The target is a tRNA/rRNA methyltransferase SpoU type domain-containing protein from Alphaproteobacteria.

Target sequence: MQGYFGVGLEKSSKPMNAGNLFRTAHAFGASFLFTVSAVYSVNKAKSDTSAAPRNIPWYDFSSAGDLKLPGGCVLVGVEFVEDALELPVFRHPSNAAYILGPEIGSLSPEILQRCRHVVKIPSSFCLNVATTGAIVLYDRIRTLGNYGERPVSTTGESLPPLEHIQGVPPISRKPKK

Starting minibinder sequence: QNPYEDFQEALELIQEFFAGLLSDDPEKVLEEFKKLQKSKLFSKADKKLMLRIGKKNLGRTSEVFEDVFEGLEEEIEDQ

The predicted pose of the binder on its target:
């Protein structure tokens, strides 16, 4: 029972960290990438040759209120807060969007309120955001099983995520800002 | 086995693999991948994915080690 997933970063202030996370997400077969309230220019992040794979849709939301997800997509926050569920016992939704916070600070209250689930990694030391993302995504793949066909082809062309997602409207960009 | 013991073991392997990636150290990435490849915690598909992650995150360095990556892909397929 596989679904799709996206990976997002709220309040990103370091283009290299965003690039590392998004390359990792691409390698794990993410269907889309997104940012919320990014502090730096998205164009600078895109000019970094590794900031975003050119074959995966990337959505930029100016604020938490502008965040739009496909119907049926469950927002999962990754944040070290006391009431978060520990990752080893978390049951990943089939259709998920994982959102990570900045390395300095945390996910905004507005984003946390929108998260259906908040998970934490039980670790005794700080983890880089890309490492955090890798651990969460590995756990998803291990617990949901099978890699099947992924949206990323070996020829370098990503498959359009909305065409592989059940009943999700084919809107790959925000229609209005 | 309970999920915490398996998770902790997998976490250590993943952390070391990613430590190599974050330091842009292809020798460490390949060394840690060999450990992942031998572990019963990772399926054939898991190993393929981790190798793909290594290639993508090393970028230009992965081009220099292309023959090594091809050999590892063949070893995984032969499992």
């Amino acid at each position: 029972m596989q679904g799709y997933f996206g990976v997002g970063l709220e309040k990103s202030s370091k283009p290299m960290n965003a690039g590392n996370l998004f390359r990792t997400a691409h390698a794990f077969g993410a269907s889309f990438l997104f940012t919320v309230s990014a502090v730096y220019s998205v164009n600078k992040a895109k000019s970094d040759t590794s900031a975003a794979p050119r074959n995966i849709p990337w959505y930029d939301f100016s604020s938490a209120g502008d965040l739009k997800l496909p119907g049926g997509c469950v927002l999962v926050g990754v944040e070290f807060v006391e009431d978060a569920l520990e990752l080893p016992v978390f049951r990943h939704p089939s259709n998920a969007a994982y959102i990570l916070g900045p390395e300095i600070g945390s996910l905004s209250p507005e984003i946390l309120q929108r998260c259906r689930h908040v998970v934490k990694i039980p670790s005794s030391f700080c983890l880089n955001v890309a490492t955090t993302g890798a651990i969460v995504l590995y756990d998803r793949i291990r617990t949901l099983g099978n890699y099947g066909e992924r949206p990323v082809s070996t020829t370098g062309e990503s498959l359009p995520p909305l065409e592989h997602i059940q009943g999700v409207p084919p809107i790959s960009r925000k229609p209005k800002k | 086995q309970n999920p915490y013991e398996d998770f902790q073991e997998a976490l250590e392997l993943i952390q070391e693999f990613f430590a190599g990636l974050l330091s842009d150290d292809p020798e460490k990435v390949l060394e840690e991948f060999k450990k992942l490849q031998k572990s019963k915690l990772f399926s054939k598909a898991d190993k393929k994915l981790m190798l793909r992650i290594g290639k993508k995150n090393l970028g230009r360095t992965s081009e220099v080690f292309e023959d090594v990556f091809e050999g590892l892909e063949e070893e995984i397929e032969d499992q």

All structures and effects on binding described here are computed predictions, not laboratory measurements.

## Step 1: Position 45

Could mutating the binder's alanine 45 to arginine cost it some grip on the target?

Result: No, the predicted grip tightens. The starting design cannot be placed reliably on the target, whereas this variant can. Arg45, in helix 3, makes no lasting contact, so the contacts leave the gain unexplained. The variant becomes the running best.

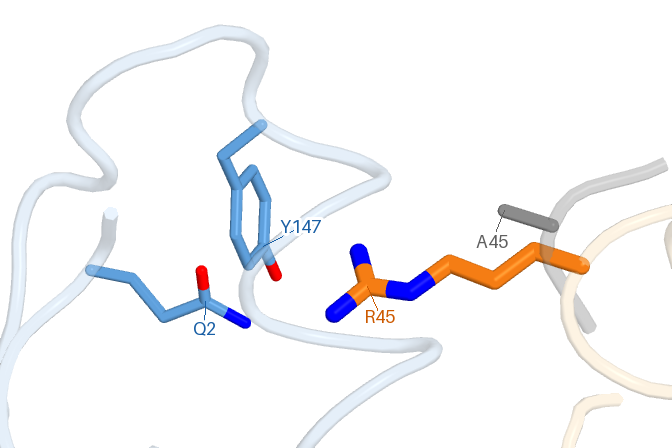
Alanine 45 to arginine near target Gln2 and Tyr147, with the old side chain gray, the new one orange and target residues blue. Dashes in these pictures mark polar contacts in a single prediction; some don't hold up in repeat predictions, and the text doesn't count them.

## Step 2: Position 7

True or false: compared with the running best, phenylalanine 7 to methionine changes binding very little?

Result: False; predicted binding deteriorates sharply. In helix 1, Phe7 rests against target Leu87, Pro88, Ile121, Pro122 and Ile135. With methionine, the binder's placement becomes uncertain, suggesting that this nonpolar patch prefers a flat ring to a flexible chain. Phe7 stays.

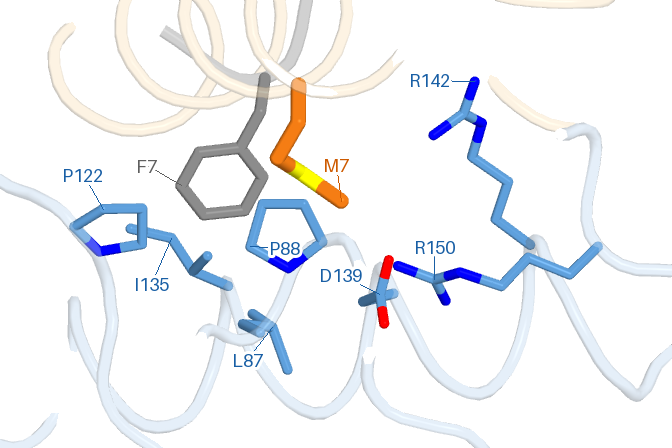
Phenylalanine 7 to methionine beside target Leu87, Pro88, Pro122 and Ile135.

## Step 3: Positions 4 and 7

Do tyrosine 4 to glutamate and phenylalanine 7 to tyrosine reduce affinity?

Result: No, they raise predicted affinity. Glu4 gives up Tyr4's contacts, including a hydrogen bond to target Glu86, while Tyr7 keeps a ring against target Pro88 and Pro122. The binder shifts, losing some helix 1 packing, but its Gln8 gains hydrogen bonds to target Ser124, which may outweigh the losses. Both mutations are kept.

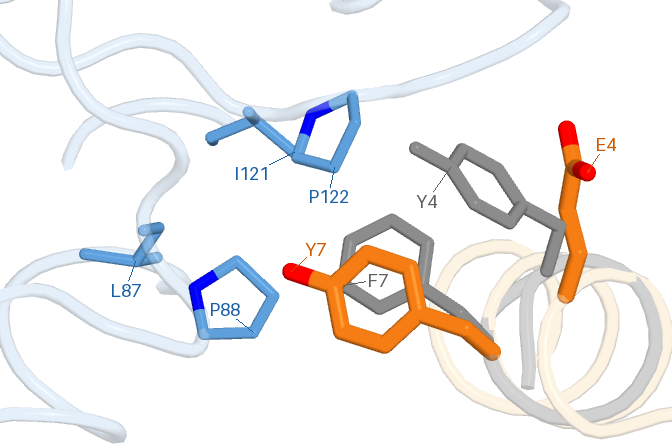
Tyrosine 4 to glutamate and phenylalanine 7 to tyrosine near target Pro88 and Pro122.

## Step 4: Positions 7, 8, 49 and 56

Is a variant with tyrosine 7 to phenylalanine, glutamine 8 to asparagine, leucine 49 to methionine and lysine 56 to arginine predicted to bind more strongly?

Result: No, it appears far weaker in the model, with no clear placement. Shorter Asn8 may not reach target Pro122 and Ser124, Gln8's hydrogen-bond partners. Helix 3 could also suffer, since Leu49 meets target Tyr138 and Ile141, and Lys56 meets target Ala27. None is kept.

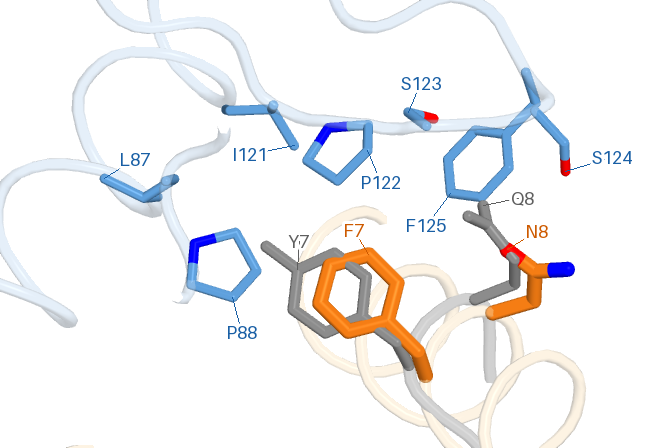
Tyrosine 7 to phenylalanine and glutamine 8 to asparagine near target Pro88, Pro122 and Ser124.

## Step 5: Position 7

In which direction does tyrosine 7 to glutamate shift affinity?

Result: Downward; predicted affinity drops steeply, and the binder no longer docks convincingly. A charged carboxylate probably substitutes poorly for the ring covering target Pro88 and Pro122. Tyr7 stays.

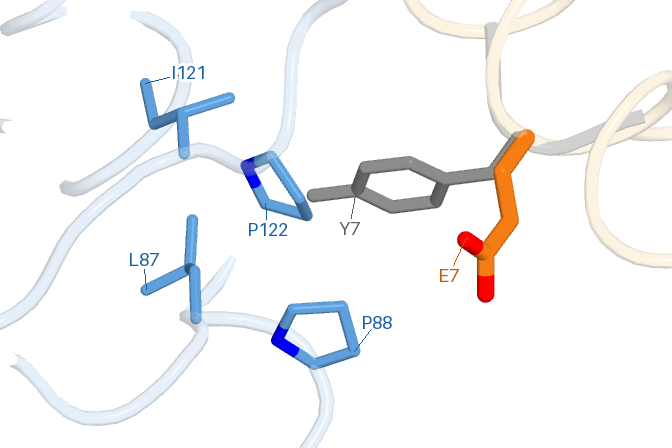
Tyrosine 7 to glutamate beside target Pro88 and Pro122.

## Step 6: Positions 15 and 42

Could glutamine 15 to threonine and phenylalanine 42 to alanine cost the binder some grip?

Result: Yes, the modelled grip loosens greatly, leaving no dependable placement. Gln15, in helix 1, lies against target Phe125, Leu127 and Thr131, which threonine may be too short to span. The binder's loop residue Phe42 only grazes target Tyr138, though it might support the fold. Both mutations are discarded.

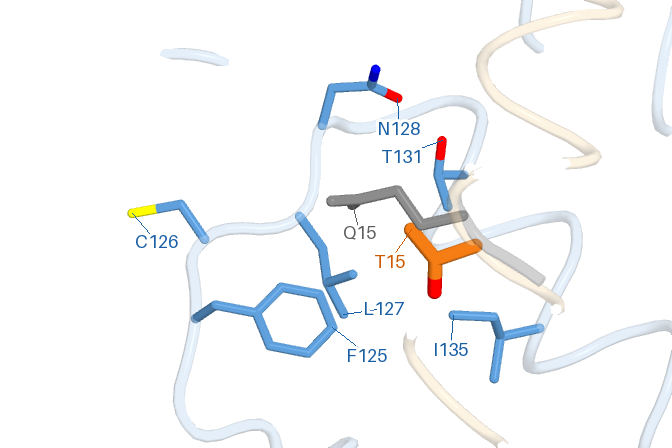
Glutamine 15 to threonine near target Phe125, Leu127 and Thr131.

## Step 7: Positions 14 and 45

True or false: isoleucine 14 to glutamate with arginine 45 to alanine changes binding very little?

Result: False; predicted binding deteriorates badly, and docking becomes uncertain. In the running best, Ile14 touches target Tyr138, and Arg45 now touches target Tyr147. Burying a charge, reversing step 1, or both could be responsible. The running best stands.

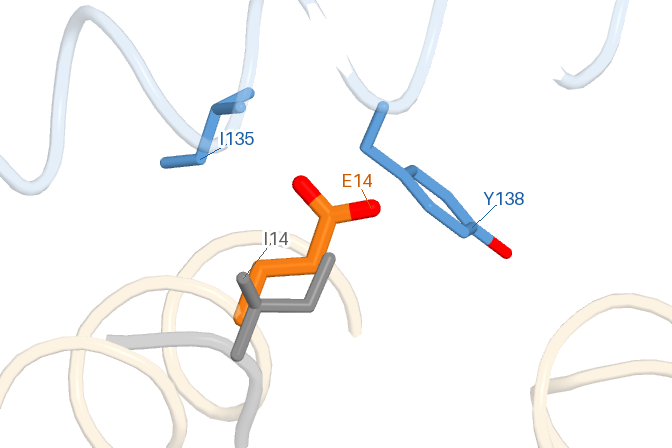
Isoleucine 14 to glutamate beside target Ile135 and Tyr138.

## Step 8: Positions 11, 18, 53 and 57

Do leucine 11 to arginine, phenylalanine 18 to threonine, isoleucine 53 to tryptophan and asparagine 57 to glutamine reduce affinity?

Result: Yes, they greatly reduce predicted affinity, and no reliable complex emerges. Leu11 nestles among target Ile121, Phe125 and Ile135; Phe18 and Ile53 both meet target Phe28; and Asn57 hydrogen-bonds to target Arg23. Added charge, a lost ring or extra bulk could each disrupt this largely nonpolar fit. All are dropped.

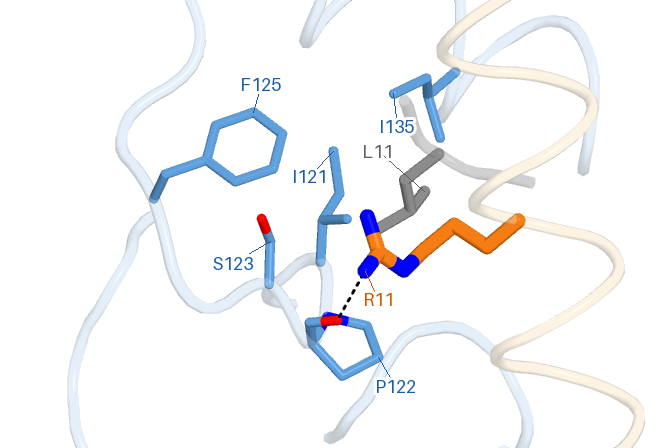
Leucine 11 to arginine among target Ile121, Phe125 and Ile135.

## Step 9: Position 22

Is the leucine 22 to histidine variant predicted to bind more strongly?

Result: Yes, it appears stronger in the model. His22, in helix 1, retains leucine's contact with target Asn20, adds target Ala130 and hydrogen-bonds to target Thr24. Binder Asn57 also gains a hydrogen bond to that threonine. A ring with a polar nitrogen seems to suit this partly polar spot, and His22 is kept.

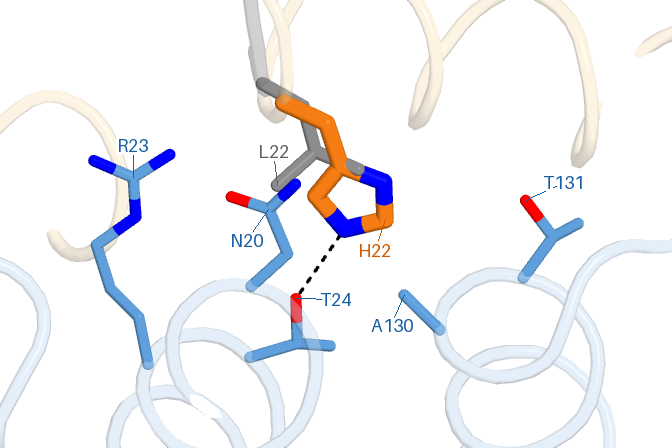
Leucine 22 to histidine near target Asn20, Thr24 and Ala130.

## Step 10: Positions 53 and 63

In which direction do isoleucine 53 to leucine and glutamate 63 to glutamine shift affinity?

Result: Downward; predicted affinity falls sharply. The binder shifts, and Leu53 keeps isoleucine's contact with target Phe28 but loses target Ala27, perhaps because it branches farther from the backbone. Position 63, in helix 4, has no persistent target contact either way, but could act indirectly. Neither mutation is retained.

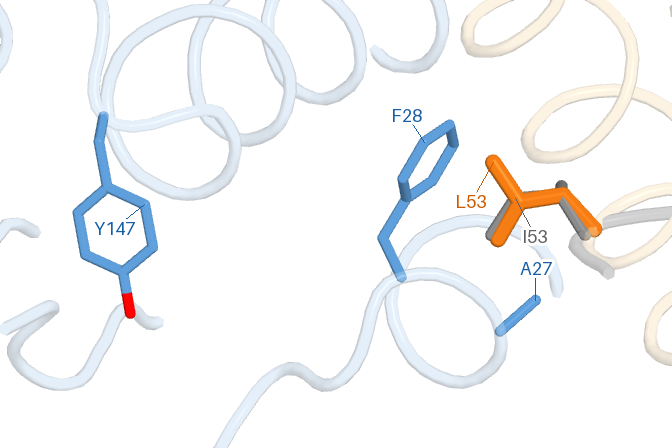
Isoleucine 53 to leucine beside target Ala27 and Phe28.

## Step 11: Positions 7 and 63

Could tyrosine 7 to valine and glutamate 63 to arginine cost the binder some grip?

Result: Yes, the predicted grip loosens severely, and placement becomes doubtful. Valine is probably too small to cover target Pro88 and Pro122 as Tyr7 does, although the charge reversal outside the interface may contribute. The running best is unchanged.

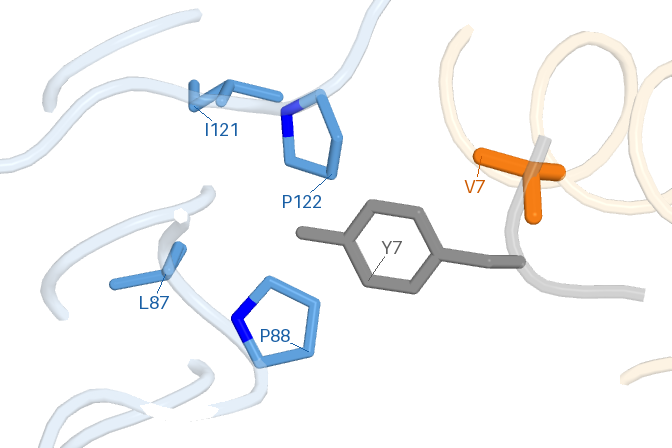
Tyrosine 7 to valine beside target Pro88 and Pro122.

## Step 12: Position 11

True or false: leucine 11 to alanine changes binding very little?

Result: False; computed binding deteriorates greatly, with no convincing complex. Alanine likely leaves a gap where Leu11 fits against target Ile121, Ser123, Phe125 and Ile135. Leu11 stays.

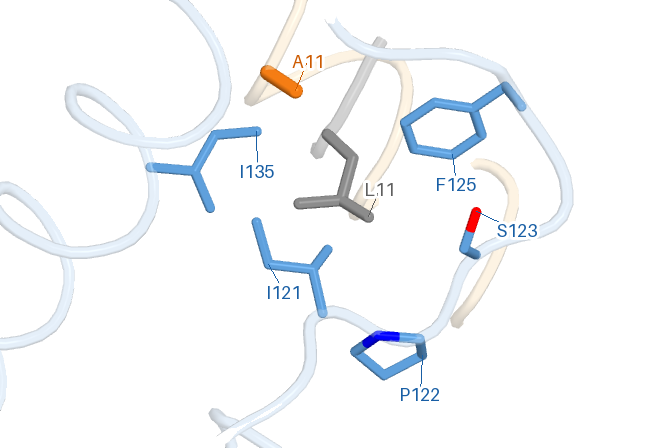
Leucine 11 to alanine among target Ile121, Phe125 and Ile135.

## Step 13: Positions 53 and 57

Do isoleucine 53 to valine and asparagine 57 to phenylalanine reduce affinity?

Result: No, they raise predicted affinity. Val53, branched near the backbone like isoleucine, holds both target Ala27 and Phe28. Phe57 loses asparagine's hydrogen bond to target Thr24 but lies against it and target Arg23, with a backbone hydrogen bond to the latter. The binder also shifts, so the gain may reflect a better overall fit. Both mutations carry forward.

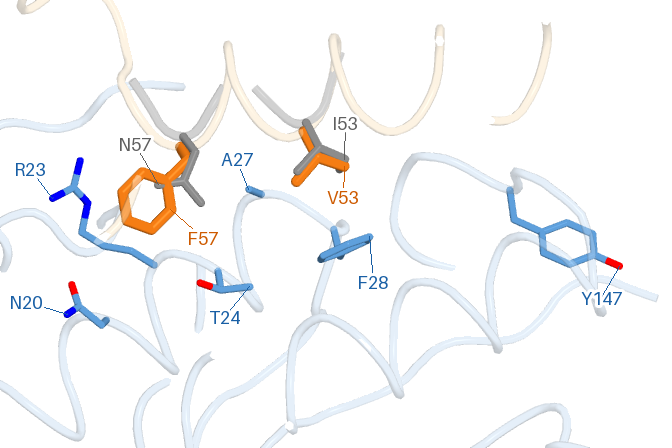
Isoleucine 53 to valine and asparagine 57 to phenylalanine near target Arg23, Thr24, Ala27 and Phe28.

## Step 14: Position 11

Is the leucine 11 to tyrosine variant predicted to bind more strongly?

Result: No, predicted binding appears comparable. Tyr11 keeps target Ile121 and Ile135 while trading Ser123 and Phe125 for Leu87 and Pro122. Binder Gln15 gains a hydrogen bond to target Thr131, but binder Asp46 loses its salt bridge to target Arg142. The exchanges seem to cancel, and Leu11 remains.

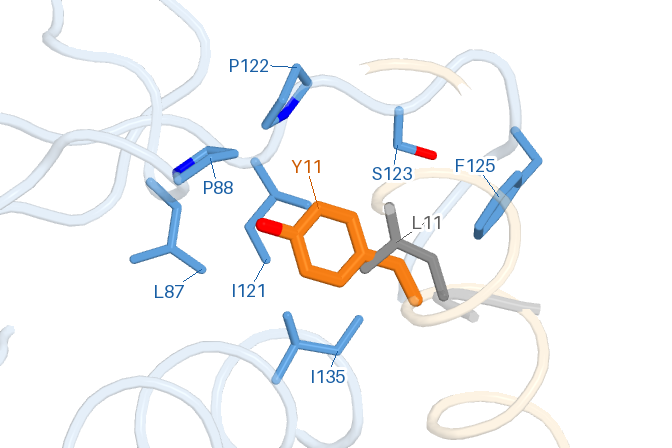
Leucine 11 to tyrosine among target Leu87, Ile121, Pro122 and Ile135.

## Step 15: Position 22

In which direction does histidine 22 to tryptophan shift affinity?

Result: Neither; predicted affinity is about unchanged. Trp22 preserves the contacts with target Asn20 and Ala130 and the hydrogen bond to target Thr24. It also reaches target Thr131, with no evident net benefit. His22 stays.

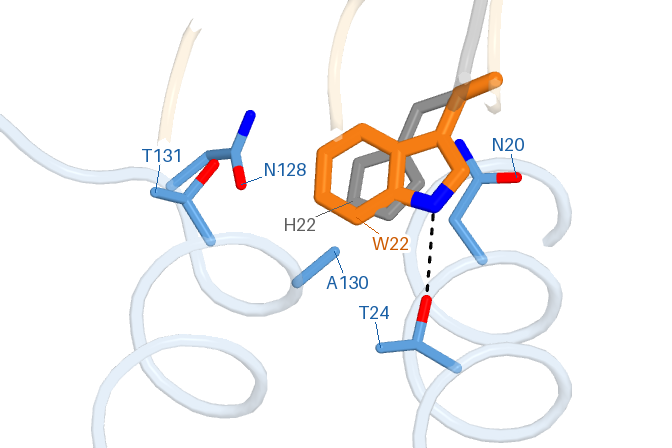
Histidine 22 to tryptophan near target Asn20, Thr24, Ala130 and Thr131.

## Step 16: Positions 14, 43, 46 and 50

Could isoleucine 14 to leucine, serine 43 to threonine, aspartate 46 to glutamate and methionine 50 to leucine cost the binder some grip?

Result: No, the predicted grip tightens. Leu14 and Leu50 maintain contact with target Tyr138, and Leu14 adds target Ile135. In helix 3, longer Glu46 loses aspartate's hydrogen bond to target Tyr138 but now leans against target Arg142 while keeping their salt bridge. Loop position 43 still makes no lasting contact. Broader packing may explain the gain, though no single mutation can be credited. All are kept.

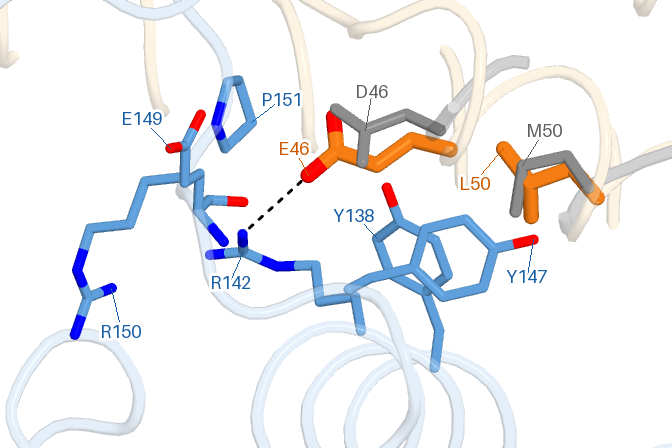
Aspartate 46 to glutamate and methionine 50 to leucine near target Tyr138 and Arg142.

## What does this target want from a binder?

Step 16 gives the best design overall, predicted to bind far better than the start: QNPEEDYQEALELLQEFFAGLHSDDPEKVLEEFKKLQKSKLFTKREKKLLLRVGKKFLGRTSEVFEDVFEGLEEEIEDQ

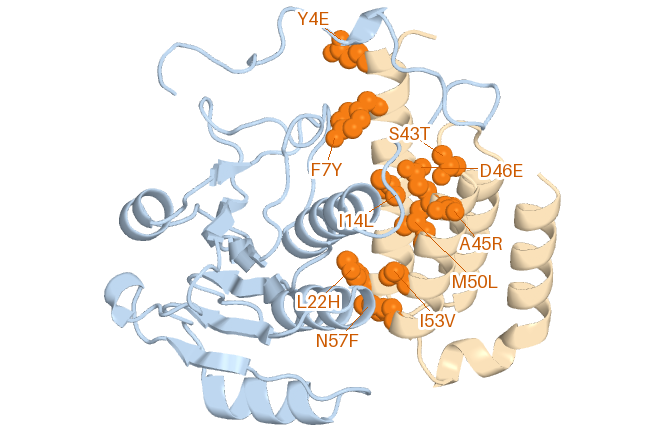
The final complex, with the target pale blue, the binder pale orange and side chains that differ from the start as orange spheres.

The predictions favor an interface carried by binder helices 1 and 3. In helix 1, they favor an aromatic ring at position 7 against target Pro88 and Pro122, a bulky leucine or tyrosine at 11, and a hydrogen-bonding ring at 22 beside target Thr24.

Support for other positions is less direct, because they change only in groups. The favored binder has long polar side chains at 8 and 15 for the target's Pro122 to Leu127 loop, and nonpolar Leu14 and Phe18 against its helices. Helix 3 offers an acid at 46 to target Arg142, leucines at 49 and 50 to target Tyr138, valine at 53 to target Ala27 and Phe28, and a ring at 57 to target Arg23 and Thr24.

The predictions argue most clearly against methionine or glutamate at binder position 7 and alanine at 11. More tentatively, they discourage charge at 11 or 14, shorter side chains at 8, 15 or 18, and leucine or tryptophan at 53.